# Antibody Fv mutations against a Eubacteriales helix-turn-helix protein

The target was a helix-turn-helix domain-containing protein from Eubacteriales.

Target sequence: MSMTQEKMYMNVDDVCAVLGVSKAFAYKIIKGYNEELKERGFLVIPGKISTKFLAEKIYGMKVEE

Starting Fv, with each chain numbered sequentially: VH: QVQLVQSGAEVKKPGASVKVSCKASGYTFTDFWIHWVRQAPGQGLEWMGYIDPGDGDTKYAQNFQDRVTMTRDTSISTAYMELSRLRSDDTAVYYCARLEVFSLGQPFLYWGQGTTVTVSS VL: DIVMSQSPSSLSASVGDRVTITCKSSQSLYFSSFKVNLLAWYQQKPGKSPKLLIYWASRRASGVPDRFSGSGSGTDFTLTISSLQPEDFATYYCQQSYSGYTFGQGTKLEIK

Predicted starting complex, target first:
């Protein structure tokens, strides 16, 4: 899915496109990771996930400086 | 183990339709897109489209848009690809494939064994 | 659509040779948010399904021998086999997943 415009947050369709997963599974992924972020004291947007956090969790990369 | 097992070879006449099945096992069928890719004899790989088996949504490659229908039956973890108005140049091996979720870039890690479709008069 | 061009279309080589196959895309495949190139390489033997070798341009898939390596960035990519083995005679395909899914036309590697 990655286009000329890259997002700081991904919605369910973005997650589907990046991972090749169903909408239902994408929502589970977003919910699970956002629960982790909330436990760590971060503000989350319901139904969206930080692009950076997703990259770190799924691909094992540190996207941060 | 993730497995994709396809239906057997088909021989068809021009103008007919063919429906190929792909039965998934070893994972939650409704969680991952199923893609279809074909390969004409002596030719390369050509992506045809995918289905989201959770809700049945599809996306088709432009040159198949008017002839392909992808469906699924979640009760038996099976995806289907139907190609209508067959021509002799539709003779090919048809594969179903699934992406690997742990790799950005969505490489096709899991492939069915292929289904040979021969279109001849 | 992103066009993928491979070269050469075929080549003959001997066991032990170093082999290089190139792939060019019509647009950059670099995904800056994840700092990876969305390019994969596949091996296909006659009568068999394709097998993933390389993803993210340079990462080997599980179980792939280390004589296979990928390199490149942006629009220019290379698959290298450092010491050709008898089981490596096959057709090799690159594939982009930056926008849609497009394969190169293939490179057939034959024994001399």
């Amino acid at each position: 899915m990655s286009m000329t415009q890259e997002k700081m947050y991904m919605n369910v369709d973005d997650v589907c496109a990046v991972l090749g997963v169903s909408k239902a599974f994408a929502y589970k992924i977003i919910k699970g990771y956002n629960e982790e972020l909330k436990e760590r004291g971060f503000l989350v947007i319901p139904g969206k996930i930080s692009t950076k956090f997703l990259a770190e969790k799924i691909y094992g990369m540190k996207v941060e400086e | 183990q993730v497995q994709l097992v396809q239906s057997g070879a088909e021989v068809k006449k021009p103008g007919a339709s063919v429906k190929v099945s792909c039965k998934a096992s070893g994972y939650t069928f409704t969680d991952f897109w199923i893609h279809w890719v074909r390969q004409a004899p002596g030719q390369g790989l050509e992506w045809m489209g995918y289905i989201d088996p959770g809700d049945g949504d599809t996306k088709y490659a432009q040159n198949f848009q008017d002839r392909v229908t992808m469906t699924r039956d979640t009760s038996i973890s099976t995806a289907y690809m139907e190609l209508s108005r067959l021509r002799s140049d539709d003779t090919a091996v048809y594969y179903c494939a699934r992406l690997e979720v742990f790799s950005l870039g969505q490489p096709f890690l899991y492939w069915g064994q292929g289904t040979t479709v021969t279109v001849s008069s | 659509d992103i066009v993928m061009s491979q070269s050469p279309s075929s080549l003959s080589a001997s066991v032990g040779d170093r082999v290089t196959i190139t792939c060019k895309s019509s647009q950059s495949l670099y995904f800056s948010s994840f700092k990876v190139n969305l390019l994969a390489w596949y091996q296909q033997k006659p009568g068999k399904s394709p097998k993933l070798l390389i993803y993210w341009a340079s990462r080997r898939a599980s179980g792939v021998p280390d004589r296979f390596s990928g390199s490149g960035s942006g629009t220019d990519f290379t698959l290298t086999i450092s010491s050709l083995q008898p089981e490596d005679f096959a057709t090799y395909y690159c594939q982009q997943s930056y926008s849609g899914y497009t394969f190169g036309q293939g490179t057939k590697l034959e024994i001399k």

All structures and effects on binding here were a prediction model's best guesses, not measurements.

## 1. Light F31N and K35L

Neither light Phe31 nor Lys35, both in CDR-L1, had a steady contact with the target. Predicted affinity for the F31N/K35L variant stayed about the same, and the starting design was kept. Asn31 only grazed target Met3 and Gln5, and Leu35 target Tyr59, probably too lightly to matter. Light Trp56 also picked up target Ile58.

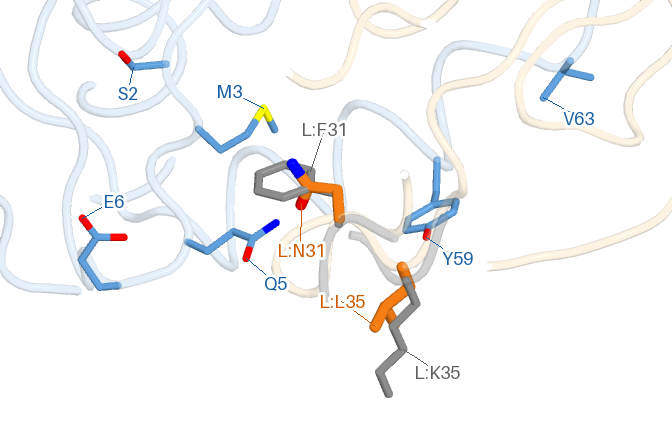
Light F31N and K35L (old side chains gray, new orange) with target Met3, Gln5 and Tyr59 (blue). Dashes in these pictures mark polar contacts in a single prediction; the discussion ignores those that don't recur across predictions.

## 2. Heavy D52T and D55Q

In CDR-H2, heavy Asp52 lay against target Ser22 and hydrogen-bonded to the backbone of target Lys23, while heavy Asp55 formed a salt bridge with that lysine. The interface after D52T/D55Q was predicted to be far less stable, and both mutations were dropped. The complex could not be modelled reliably. Removing two negative charges beside the lysine was a likely cause, though neither mutation was tested alone.

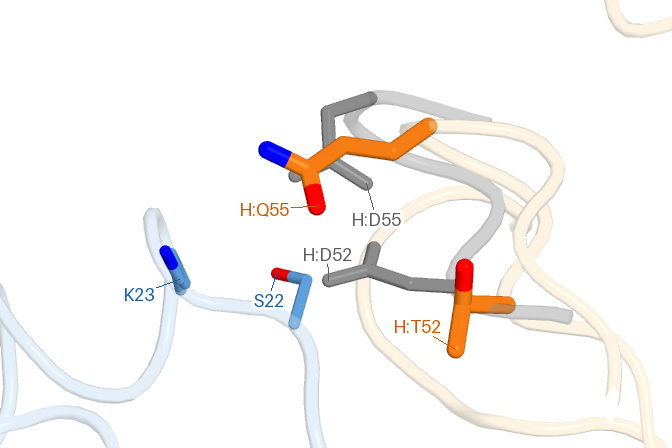
Heavy D52T and D55Q with target Ser22 and Lys23.

## 3. Light S32R

Light Ser32 in CDR-L1 hydrogen-bonded to target Glu6. Variant S32R, modelled against the target, showed no real change in affinity and was not kept. Arg32 rested against Glu6 and formed a salt bridge, perhaps just trading one polar contact for another of similar worth.

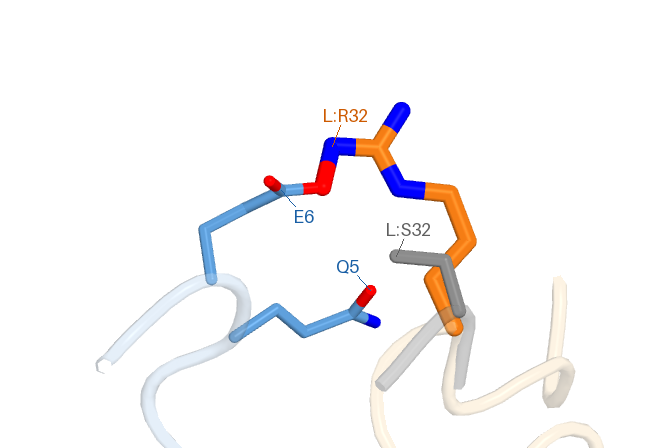
Light S32R with target Gln5 and Glu6.

## 4. Light S99L

Light Ser99 in CDR-L3 had no consistent partner on the target. The predicted call on S99L was that it did little to binding, so serine stayed. Leu99 reached target Ser2 and light Trp56 met target Ile58, but neither contact seemed to add much.

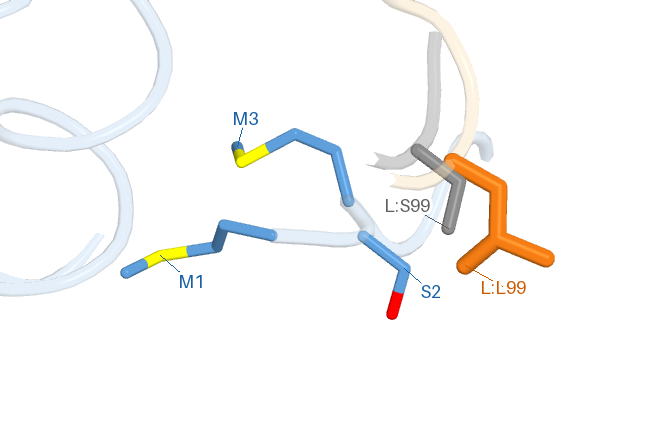
Light S99L with target Met1, Ser2 and Met3.

## 5. Light S99V

The same unengaged light Ser99 became valine. Predicted affinity stayed level, and the starting design remained the best design so far. Val99 merely brushed target Met1 and Ser2, suggesting that a hydrophobic side chain had little to gain here.

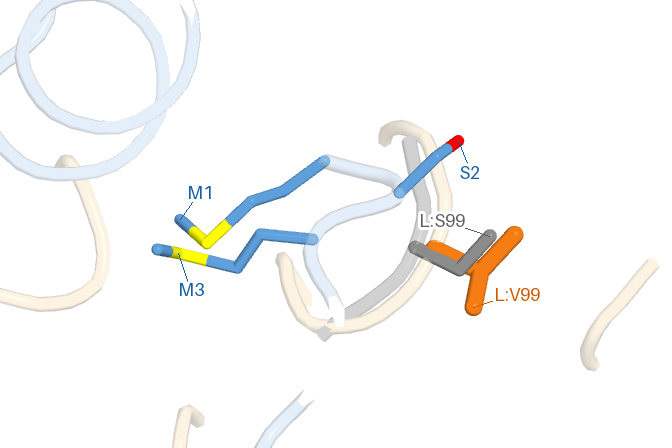
Light S99V with target Met1, Ser2 and Met3.

## 6. Heavy D31E and light F34V

Heavy Asp31 in CDR-H1 shared a backbone hydrogen bond with target Ser22 and touched Phe25. Light Phe34 in CDR-L1 covered target Met10, Ala55 and Tyr59. The interface after D31E/F34V was predicted to be less stable, and the candidate was set aside. No dependable binding arrangement emerged. Valine may have been too small for that hydrophobic patch, but D31E could also have contributed.

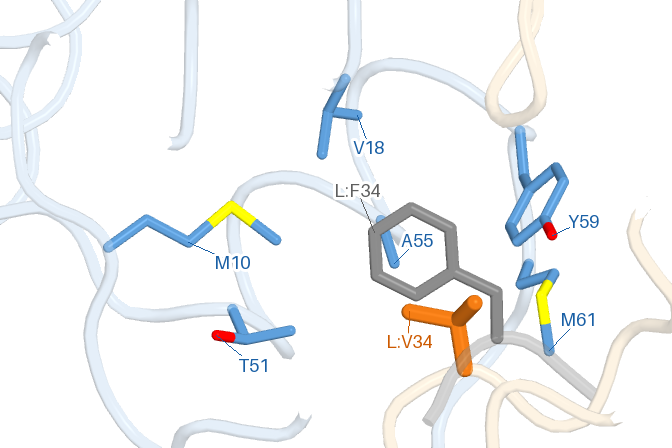
Light F34V with target Met10, Ala55 and Tyr59.

## 7. Light F31S

Light Phe31, without a firm target contact, became serine. Variant F31S showed essentially no change in computed affinity and was not adopted. Ser31 found no partner either, which plausibly explained the tolerance. Light Trp56 gained target Ile58, while heavy Phe32 lost target Phe25.

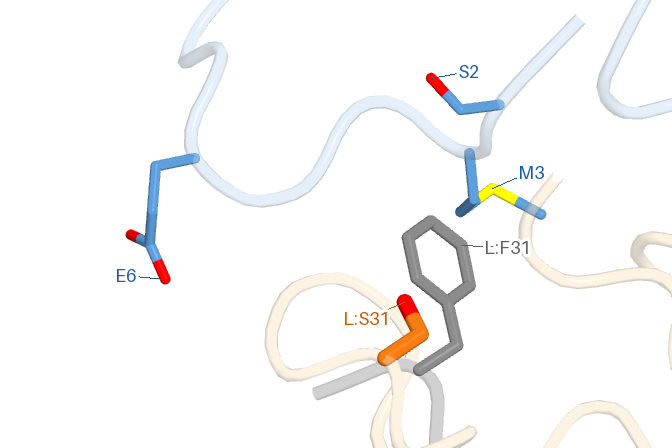
Light F31S with target Ser2, Met3 and Glu6.

## 8. Light Y98L

Light Tyr98 in CDR-L3 skimmed target Met1 through Thr4. The prediction for Y98L was enhanced binding, making this the best design so far.

Leu98 formed a backbone-to-backbone hydrogen bond with target Met3, which light Leu38 now also touched. Light Tyr30 and Ser33 gained hydrogen bonds to target Gln5 and Glu6 respectively, although heavy Asp57 lost its salt bridge to target Lys23. The smaller side chain probably let the target's N-terminal stretch settle along the light chain.

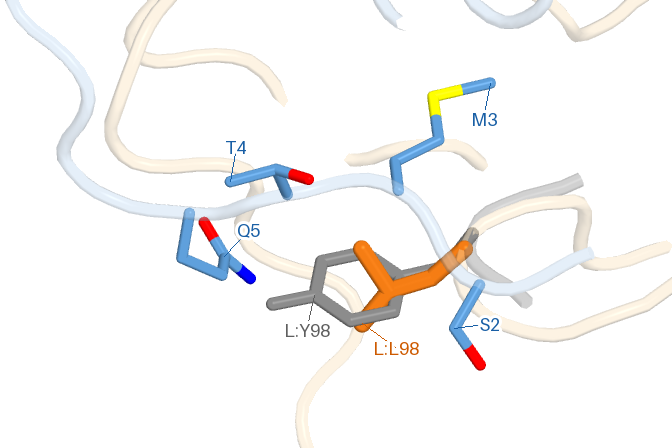
Light Y98L with target Ser2, Met3, Thr4 and Gln5.

## 9. Heavy L99M and L104Y

In CDR-H3, heavy Leu99 lightly touched target Leu19 and Gly20, and heavy Leu104 sat against target Met3 and Val18. Predicted affinity for the L99M/L104Y variant went up, and both mutations were carried forward.

Met99 packed against target Gly20, whereas Tyr104 held no lasting contact. Heavy Gln106 gained packing with target Val18, and light Arg59 with target Tyr59. Flexible methionine may have fitted better, or removing Leu104 may have let the loop resettle.

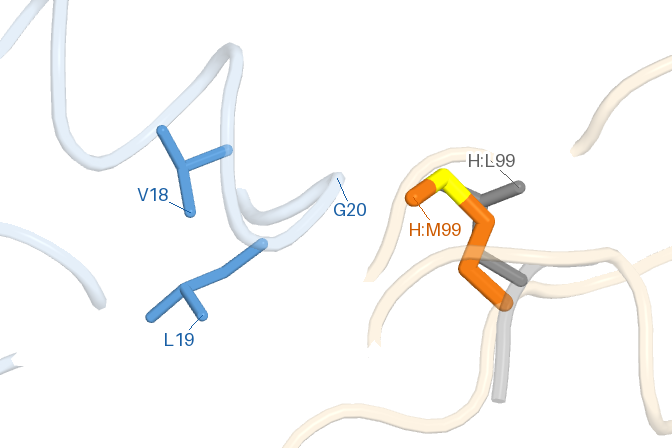
Heavy L99M with target Val18, Leu19 and Gly20.

## 10. Light S33G

Light Ser33 in CDR-L1 hydrogen-bonded to the backbone of target Thr4 and Glu6. The modelled interface after S33G was less stable, so serine was retained. Gly33 made only glancing contact with target Thr51. Losing the hydroxyl and loosening the loop were plausible causes.

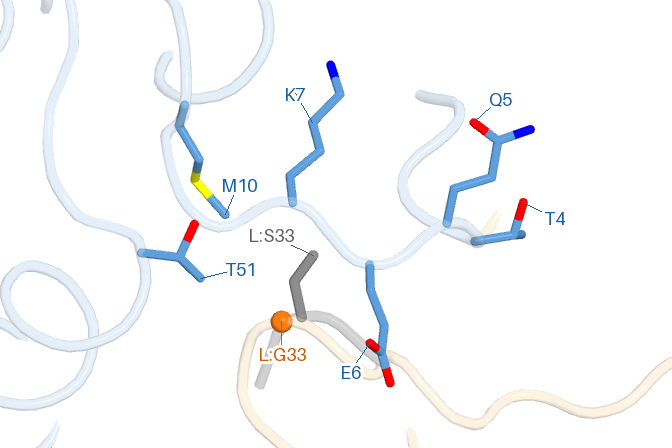
Light S33G with target Thr4, Glu6 and Thr51.

## 11. Heavy P107G and light S33D

Heavy Pro107 in CDR-H3 had no regular target contact, and light Ser33 still bonded to target Thr4 and Glu6. Variant P107G/S33D showed a gain in computed affinity and became the best design so far.

Asp33 lay against target Met10 and Thr51, while Gly107 stayed unengaged. Heavy Val101 reached target Ile58, and light Phe34 and Val36 engaged target Tyr59, though heavy Gln106 lost its packing with target Val18. Either Asp33's new seat or a more flexible CDR-H3 could have been responsible.

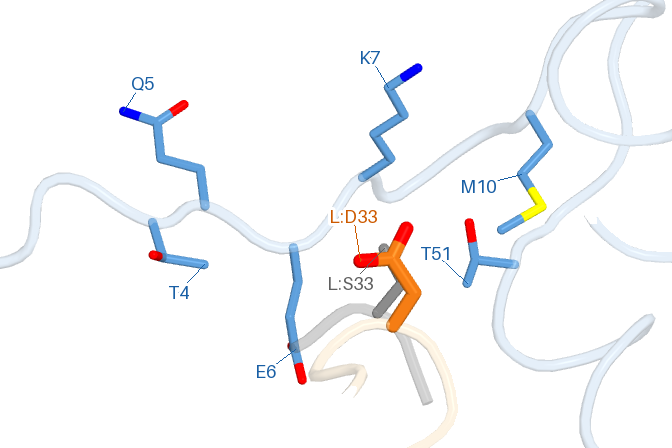
Light S33D with target Glu6, Met10 and Thr51.

## 12. Light D33Q

Light Asp33, resting on target Met10 and Thr51, became glutamine. D33Q was predicted to do little to binding, and aspartate stayed. Gln33 kept both contacts, suggesting that the negative charge was dispensable.

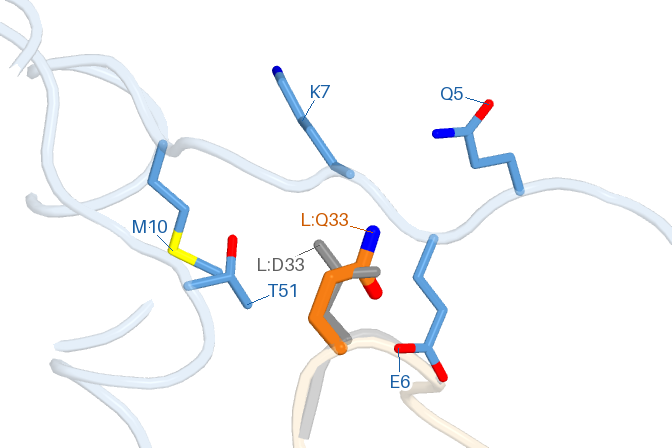
Light D33Q with target Met10 and Thr51.

## 13. Heavy F32E and F102Y

Heavy Phe32 in CDR-H1 contacted target Val21 and Phe25. Heavy Phe102 in CDR-H3 nestled among target Leu19, Ile29, Tyr33, Ile58 and Met61. Predicted affinity for the F32E/F102Y variant went down, and it was discarded.

The Fv shifted, leaving Glu32 with faint contacts and Tyr102 with only target Ile58. Heavy Met99 and Val101 gained packing around target Leu19 to Val21, but heavy Val101 lost target Ile58, and light Phe34 lost target Leu54 and Ile58. This hydrophobic surface probably disfavored the added charge, the hydroxyl or both.

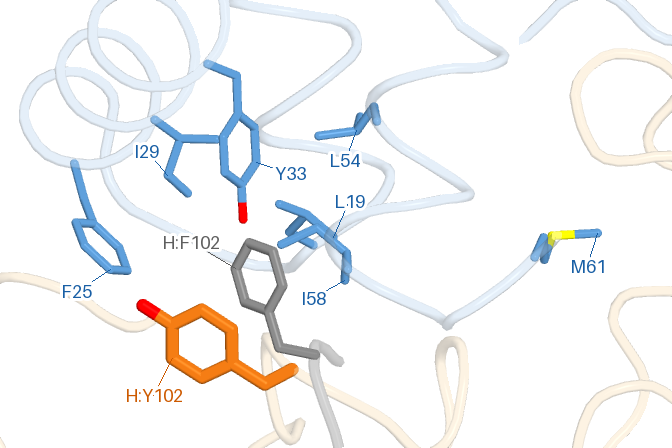
Heavy F102Y with target Leu19, Ile29, Tyr33, Ile58 and Met61.

## 14. Heavy V101A

Heavy Val101 in CDR-H3 touched target Leu19 and Ile58. The interface after V101A was predicted to be more stable, and the mutation was carried forward. Ala101 kept Leu19, and heavy Phe102 gained target Phe25, although light Phe34 lost its hydrogen bond to target Tyr59 and light Val36 its packing there. Trimming the side chain may have let the neighboring ring seat better.

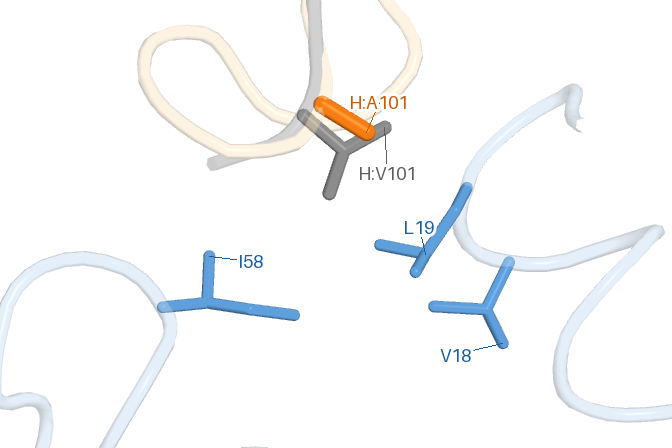
Heavy V101A with target Val18, Leu19 and Ile58.

## 15. Light K35T

Light Lys35 by now formed a salt bridge with target Glu6. Variant K35T showed about the same modelled affinity and was not kept. Thr35 had no stable contact, so the bridge was probably worth little, as is common for solvent-exposed ion pairs.

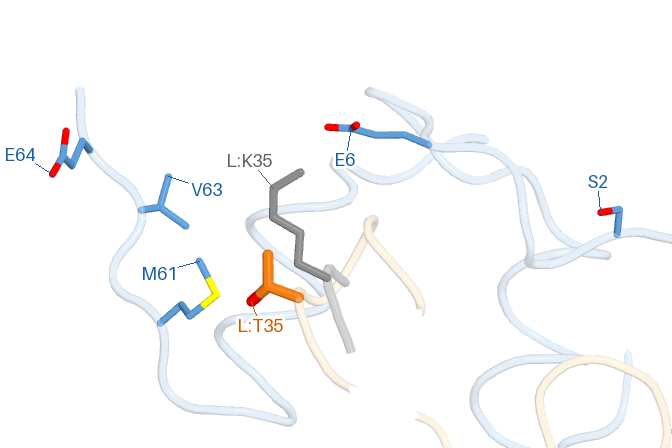
Light K35T with target Glu6, Met61 and Val63.

## 16. Heavy M99N and light D33V

Heavy Met99 now only grazed target Leu19 and Gly20, and light Asp33 leaned on target Met10. The predicted call on M99N/D33V was greatly reduced binding, and both mutations were rejected.

Asn99 packed against target Gly20 and hydrogen-bonded to the Leu19 and Gly20 backbone, while Val33 scarcely reached target Thr4, Gln5 and Thr51. Heavy Asp31 and Asp55 gained salt bridges, but heavy Trp33, Ala101 and Phe102 lost target Ala17, Leu19 and Phe25 respectively. New polar contacts apparently could not replace hydrophobic packing, though neither mutation could be blamed alone.

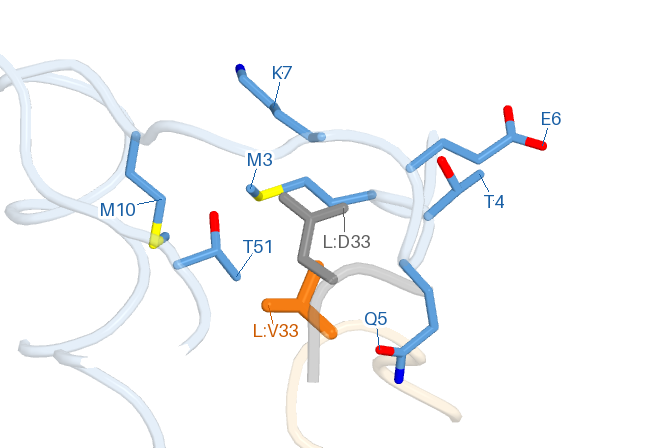
Light D33V with target Thr4, Gln5, Met10 and Thr51.

## 17. Heavy Y104N

Heavy Tyr104 lacked a persistent target contact. Predicted affinity for the Y104N variant held about steady, and tyrosine stayed. Asn104 was equally unengaged, suggesting that the ring was unnecessary. Light Val36 and Arg59 picked up target Tyr59, while heavy Phe102 lost target Phe25.

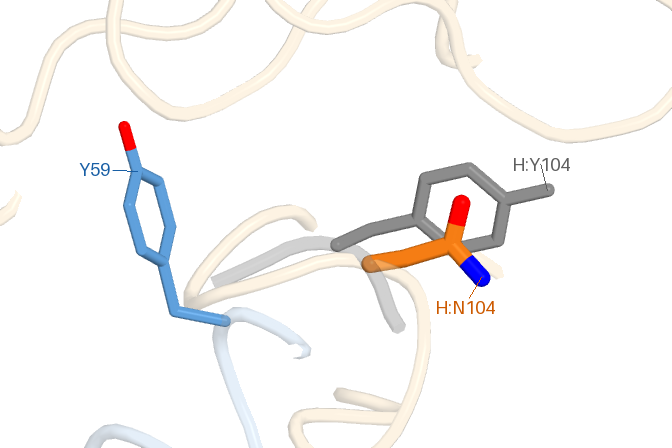
Heavy Y104N with target Tyr59.

## 18. Light W56L

Light Trp56 in CDR-L2 lay against target Met61. The modelled interface after W56L was about as stable as before, and tryptophan was retained. Leu56 met target Tyr59 instead, light Phe34 exchanged target Ile58 for Tyr59, and light Phe31 lost target Val18. New hydrogen bonds from heavy Gln106 and light Asp33 to the target backbone may have helped balance the losses.

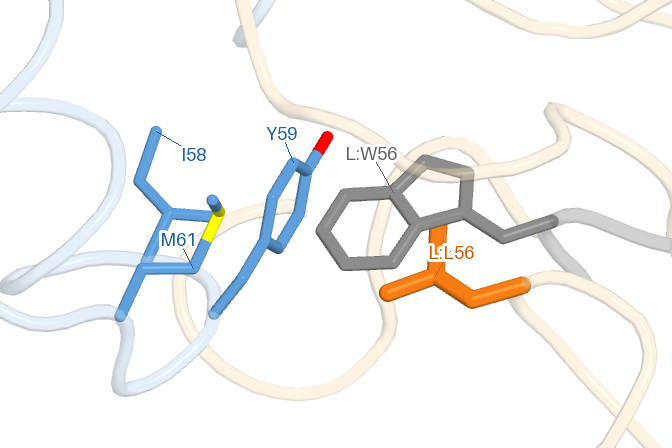
Light W56L with target Ile58, Tyr59 and Met61.

## What the predictions favored

Candidate 14 was the best overall, with far better predicted binding than the start. It carried heavy L99M, V101A, L104Y and P107G, and light S33D and Y98L.

Final sequence: VH: QVQLVQSGAEVKKPGASVKVSCKASGYTFTDFWIHWVRQAPGQGLEWMGYIDPGDGDTKYAQNFQDRVTMTRDTSISTAYMELSRLRSDDTAVYYCARMEAFSYGQGFLYWGQGTTVTVSS VL: DIVMSQSPSSLSASVGDRVTITCKSSQSLYFSDFKVNLLAWYQQKPGKSPKLLIYWASRRASGVPDRFSGSGSGTDFTLTISSLQPEDFATYYCQQSLSGYTFGQGTKLEIK

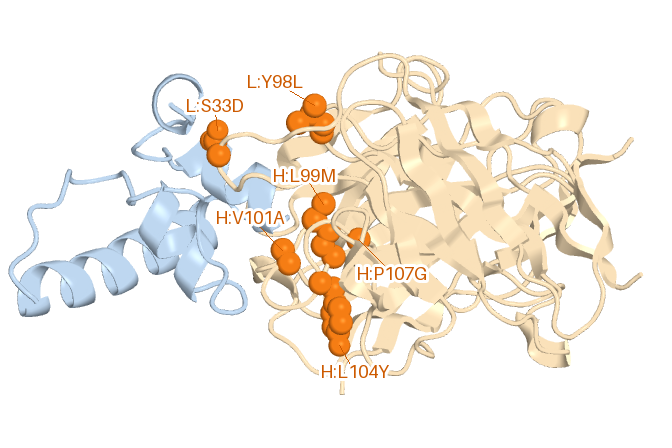
The final complex, with the target pale blue, the Fv pale orange and mutated side chains as orange spheres.

The predictions favored aromatic rings on the target's hydrophobic surface. Heavy Phe32 covered target Val21 and Phe25, heavy Phe102 met target Leu19, Phe25 and Ile29, and light Phe34 filled a patch including target Met10, Val18, Leu54 and Ile58. Heavy Trp33, never mutated, lay across target Cys16, Ala17, Gly20 and Val21. Heavy Thr30, Asp31 and Asp52 added hydrogen bonds at target Ser22 and Lys23, where an acidic CDR-H2 appeared preferred.

Around this core, the predictions favored small alanine at heavy 101, leucine over tyrosine at light 98, and probably a polar side chain at light 33. Heavy Met99 and Gly107 were supported only as parts of paired mutations.

The changes to avoid were glycine at light 33 and, judging from pairs, removing the CDR-H2 acids, shrinking light Phe34, or making heavy 32, 99 or 102 more polar. Salt bridges to target Glu6 and added bulk at light 99 brought no clear predicted benefit.